Client: A methionine on one of the target's helices lies against both the first helix of my minibinder and the end of its second, with more methionines nearby. The target is a GyrI-like domain-containing protein from Entomomonas.

Target sequence: MSFQFTVVELPEIQVAGITVDTDMEKAMIDCPALWHTFAPRICSELADCVEISKTGDSYGISKMIDENRFTYWAAVQITQINTLPADFKTMTIPAGLYVKAQVPNLDMLGEALTAMYMQWPQSQTEYQLDMQGVSLERYEHNWQPNDPLEIFAAVIKQS

Starting binder: SEEEELKRNEKEIKKLIKEVKELVKDYPELKQQAMIIISKFREPKQLKRFKSFAKQAKEEVEKQ

A model of the two together, with the target as the first chain:
């Protein structure tokens, strides 16, 4: 395994952004398209309506709807909502336990996710993935495709 | 051209996704994991590599 996996406890993280409900057939198109729509609107619309966190971290968030579909979020971490523009939504990333990995760049993201979801659970016995929990991508402010990013998946401690 | 390459890639991606769906159809957790993973790919070659890995992962599950 070429990636380091660490279980961490995250606090609640409040975010604002836009969403799409998607599936295996459409997600490769829908998710990047959502970011293309969202990213320019952060400064032009959202920044006047909420207080964006000082770090300016952005999140890609995946949450299962059912066996075949998930909601995907393109969002930015916020500290306060004053108003909310039409079609923007908020959520709170739940506090709790997550497995985390650093990913060196966008080209390695698929391999890192494959390792996190399909290899890491079998390499240890303390935790299992919580597929009803959220899956996160965390991007630093001004992130570019060759920059590192972090991925997180919700976990449950095995009894 | 870039447009022609995108059309070929789109057709190949659709084919590969259909093959992955068939591969994992009877394993709900594997299907959900594949869905999240696939959403992050951009090119057919990434999906081809994942399909090969998913086949191996399925075979490991079936051995148990």

Consultant: That is the target's Met28. Every structure and outcome here is computed, with no binding measured. Each mutant of your three-helix binder is compared with the parent, the best design so far.

Client: What does Pro28 to Lys in the binder do?

Consultant: It ranks far lower. The proline, in helix 2, only grazes the target's Glu67, and the mutant has no reliable pose. So little contact cannot explain the loss; proline may instead shape the start of the helix.

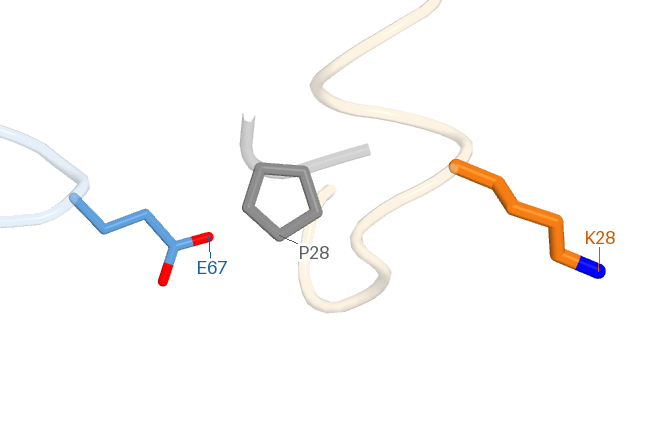
Pro28 to Lys, overlaid on the parent's pose near Glu67, with the old side chain gray, the new one orange and target residues blue. Each close-up shows one of several predicted models, with close polar atoms joined by dashes; only those that persist from model to model count as bonds in the text.

Client: And Ile37 to Gln, further along helix 2?

Consultant: A large predicted loss. Isoleucine rests on the target's Leu113, Tyr117 and Met118. Glutamine hydrogen-bonds to the target's Thr114 but loses Met118, probably a poor trade on this greasy patch.

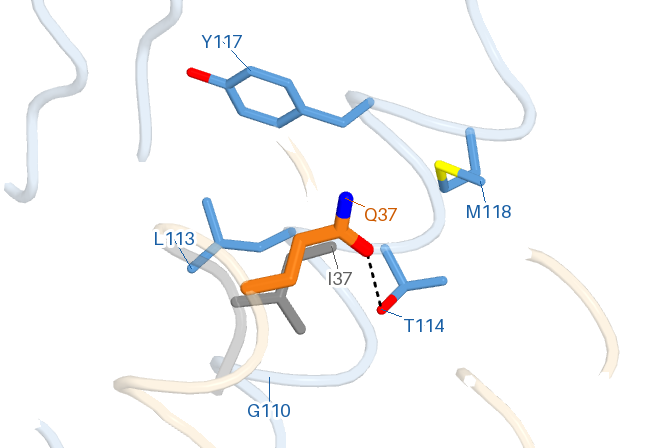
Ile37 to Gln beside the target's Leu113, Thr114, Tyr117 and Met118.

Client: How about Ile17 to Tyr in helix 1?

Consultant: That is expected to hurt badly. Both side chains touch the target's Met24 and Glu25, but with tyrosine the binder's Lys21 loses its salt bridge to Glu25. The larger ring may displace the helix.

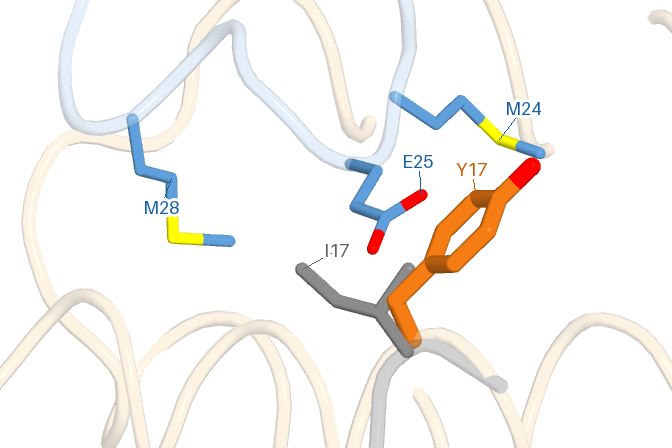
Ile17 to Tyr near the target's Met24, Glu25 and Met28.

Client: Ser39 to Met, in helix 2?

Consultant: It is predicted to diminish binding sharply. Serine just brushes the target's Ala27, Met28, Cys31 and Phe70. Methionine reaches the target's Ser62 and Phe70, but the binder's Gln33 and Ile36 each lose a contact, suggesting it is too long.

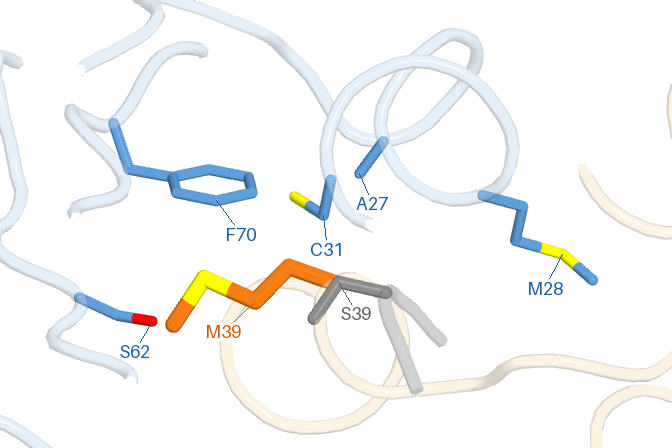
Ser39 to Met among the target's Ala27, Met28, Cys31, Ser62 and Phe70.

Client: What about Val24 to Leu with Ser39 to Gln?

Consultant: The pair ranks lower. Neither residue at binder position 24, in helix 1, holds a target contact. Glutamine lies against the target's Met24 and Phe70, while the binder's Lys21 loses its salt bridge. Length may again be the trouble, though the two effects cannot be separated.

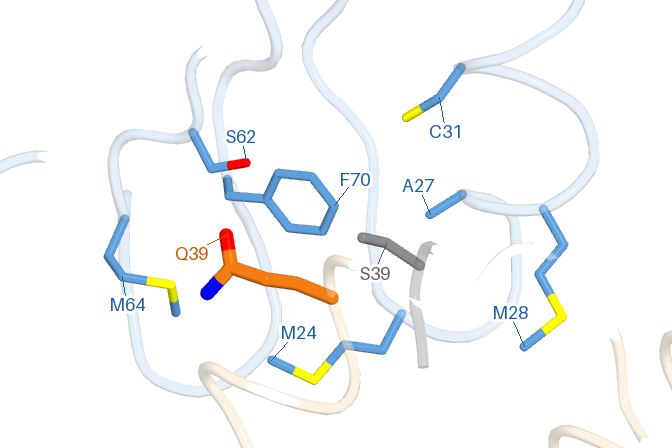
Ser39 to Gln with the target's Met24, Met28, Cys31 and Phe70.

Client: Lys40 to Gln together with Phe50 to Leu?

Consultant: A predicted loss. At the end of helix 2, a salt bridge to the target's Glu137 becomes a hydrogen bond. In helix 3, leucine keeps phenylalanine's contact with the target's Met118, but offers less surface. Either mutation could be responsible.

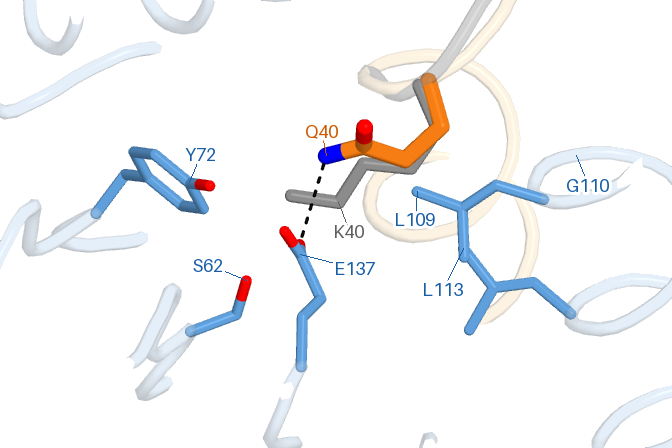
Lys40 to Gln near the target's Leu109, Leu113 and Glu137.

Client: Suppose we combine Ile37 to Phe and Ile38 to Met.

Consultant: This mutant ranks far lower. Besides Ile37's patch, it alters Ile38's seat on the target's Met24 and Met28, and no dependable pose emerges. Both replacements are hydrophobic, so shape probably matters in at least one spot.

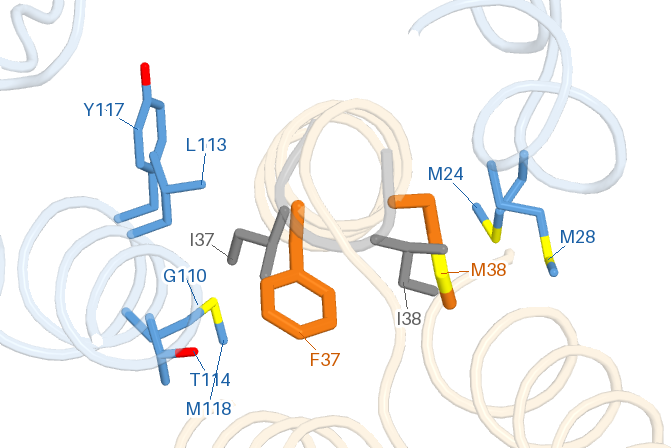
Ile37 to Phe and Ile38 to Met with the target's Met24, Met28, Leu113, Tyr117 and Met118.

Client: Glu43 to Met, in the loop after helix 2?

Consultant: It ranks higher and becomes the parent. Glutamate skims the target's Met28, and methionine has no consistent contact here, though the binder's Glu29 and Ile36 gain contacts with the target's Met131 and Ser62. Shedding a charge near the target's acidic Asp107 might help, but the contacts leave the cause open.

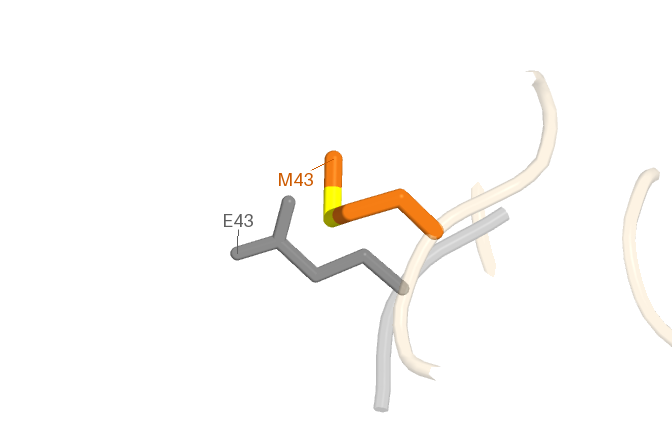
Glu43 to Met, with no target residue near enough to draw.

Client: What follows from Lys40 to Gly plus Glu60 to Tyr?

Consultant: A predicted gain, so both are carried forward. Glycine gives up lysine's bonds to the target's Tyr72 and Glu137, but forms a backbone-to-backbone hydrogen bond with the target's Gly110, perhaps because it allows a closer approach. In helix 3, a glutamate that hardly reaches the target's Gln122 becomes a ring resting on the target's Met118. Neither mutation can be credited alone.

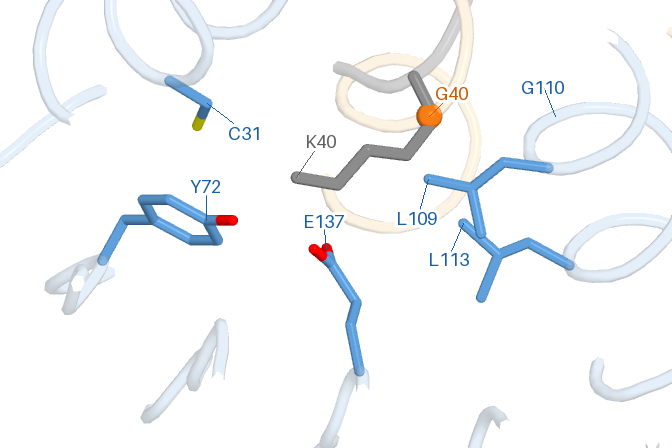
Lys40 to Gly near the target's Tyr72, Gly110, Leu113 and Glu137.

Client: Ile17 to Trp with Lys18 to Asp?

Consultant: Together they are expected to hurt greatly. In the parent both touch the target's Glu25; the mutant cannot be placed with confidence. Tryptophan may crowd the spot as tyrosine seems to, and aspartate could repel Glu25.

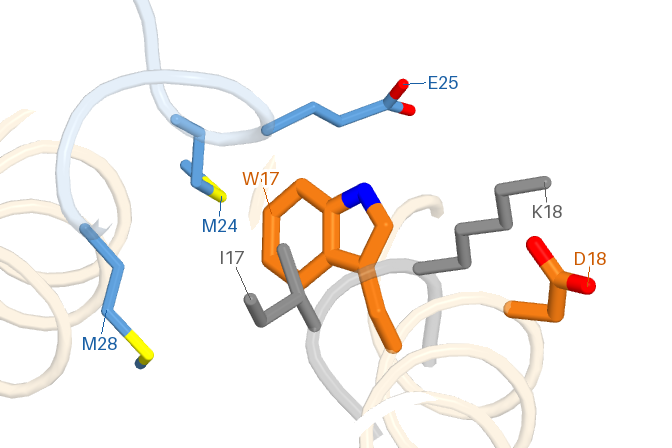
Ile17 to Trp and Lys18 to Asp, overlaid on the parent's pose by the target's Met24, Glu25 and Met28.

Client: And Gln46 to Leu, in the loop before helix 3?

Consultant: That is predicted to diminish binding. Glutamine hydrogen-bonds to the backbone of the target's Asp107. Leucine's side chain cannot, and makes only glancing contact, which likely explains the drop.

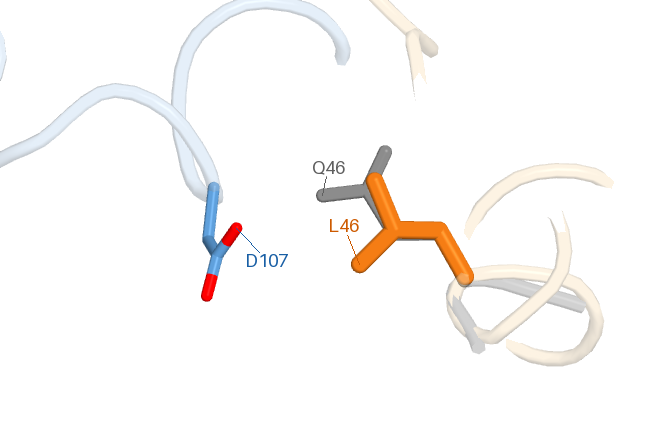
Gln46 to Leu beside the target's Asp107.

Client: How does Ile17 to Met fare with Ile37 to His?

Consultant: Far lower in rank, with no trustworthy pose. Flexible methionine replaces the isoleucine on the target's Met24 and Glu25, and a polar ring replaces the one on its Leu113 and Tyr117. The blame cannot be divided, but both positions seem to prefer isoleucine's compact shape.

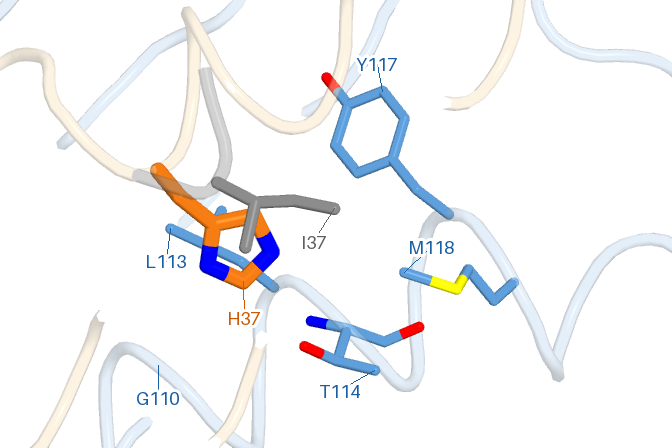
Ile37 to His with the target's Leu113, Thr114, Tyr117 and Met118.

Client: Arg42 to Lys alongside Phe50 to Gly?

Consultant: A large predicted loss. In the parent, the loop's Arg42 touches the target's Pro32, and Phe50 now lies on the target's Met28. The mutant's placement is uncertain. Lysine preserves the charge, whereas glycine removes a ring and may loosen helix 3, making it the likelier culprit, though unproven.

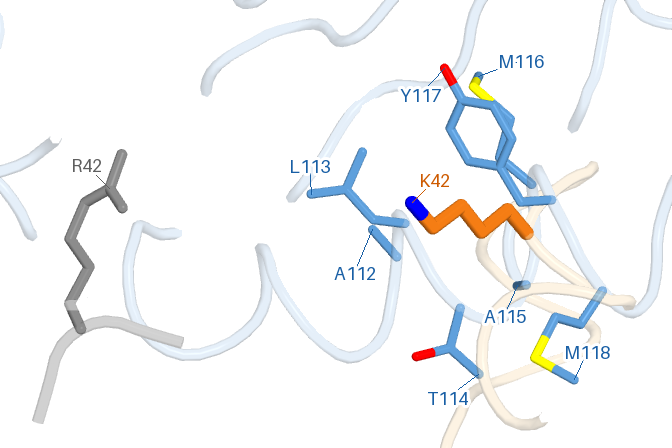
Arg42 to Lys, overlaid on the parent's pose, with target residues Ala112 through Met118.

Client: What of Pro28 to Asn with Met35 to Tyr?

Consultant: The combination ranks much lower. The binder's Met35 nestles among the target's Asp23, Met24, Asn68, Arg69 and Phe70, where a rigid ring may not fit. No convincing pose remains, but losing the proline by the target's Glu67 could be enough for that.

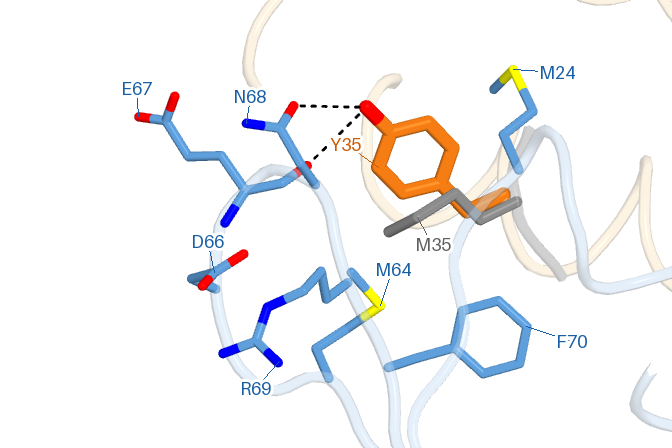
Met35 to Tyr among the target's Met24, Asn68, Arg69 and Phe70.

Client: And Pro28 to Met by itself?

Consultant: Expected to hurt severely. The proline's only partner is the target's Glu67, yet the pose again becomes unreliable. Charged, polar and hydrophobic replacements all accompany large losses, which points to a role for proline's constrained backbone.

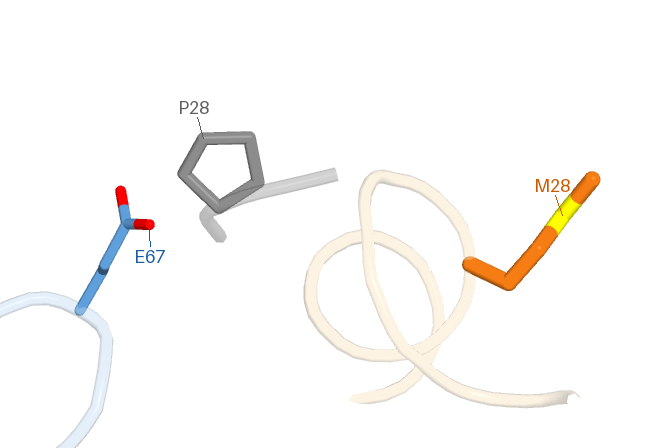
Pro28 to Met, overlaid on the parent's pose near the target's Glu67.

Client: What does Ser39 to Val do?

Consultant: It is predicted to boost binding and becomes the parent. Where serine makes only light contact, valine settles against the target's Cys31, Phe70 and Tyr72. A short, branched hydrophobe seems to fill a hollow too small for methionine or glutamine, although those mutants come from an earlier parent.

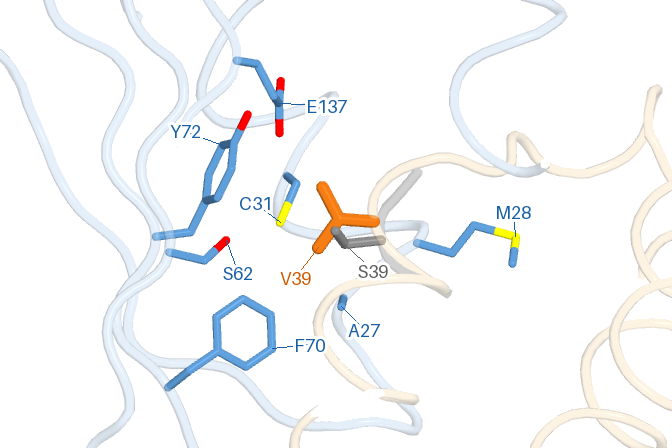
Ser39 to Val among the target's Cys31, Phe70 and Tyr72.

Client: Which design is best overall?

Consultant: That one, carrying Ser39 to Val, Lys40 to Gly, Glu43 to Met and Glu60 to Tyr. It ranks far above the start, with a confidently predicted interface in which its Met43 now touches the target's Met28.

Final binder: SEEEELKRNEKEIKKLIKEVKELVKDYPELKQQAMIIIVGFRMPKQLKRFKSFAKQAKEYVEKQ

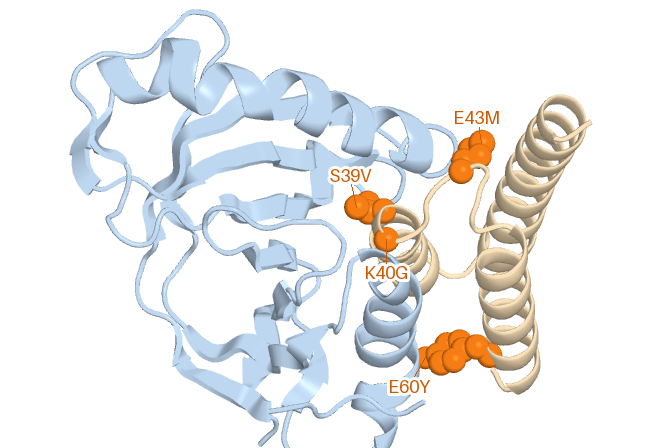
The final complex, with the target pale blue, the binder pale orange and side chains that differ from the start as orange spheres.

Client: So what does this target want from a binder?

Consultant: The predictions favor closely fitted hydrophobic side chains, chiefly on helix 2. The binder's Met35, Ile38 and Val39, with Ile17 from helix 1, cover the target's surface around Met24, Met28 and Phe70, while the binder's Ile36 and Ile37 meet the target's Tyr117. Helix 3 adds aromatic rings at 50, 53 and 60.

They also favor keeping the binder's Pro28, methionine over glutamate at 43, and Gly40 paired with Tyr60. Polar residues belong where they have partners, as the binder's Lys21 does in the target's Glu25 and its Gln46 in the backbone of the target's Asp107. The choices to avoid are large rings at binder position 17, polar residues at 37 and long side chains at 39. On evidence from paired mutations only, be wary also of rings at 35 or 37, an acid at 18 and a smaller residue at 50.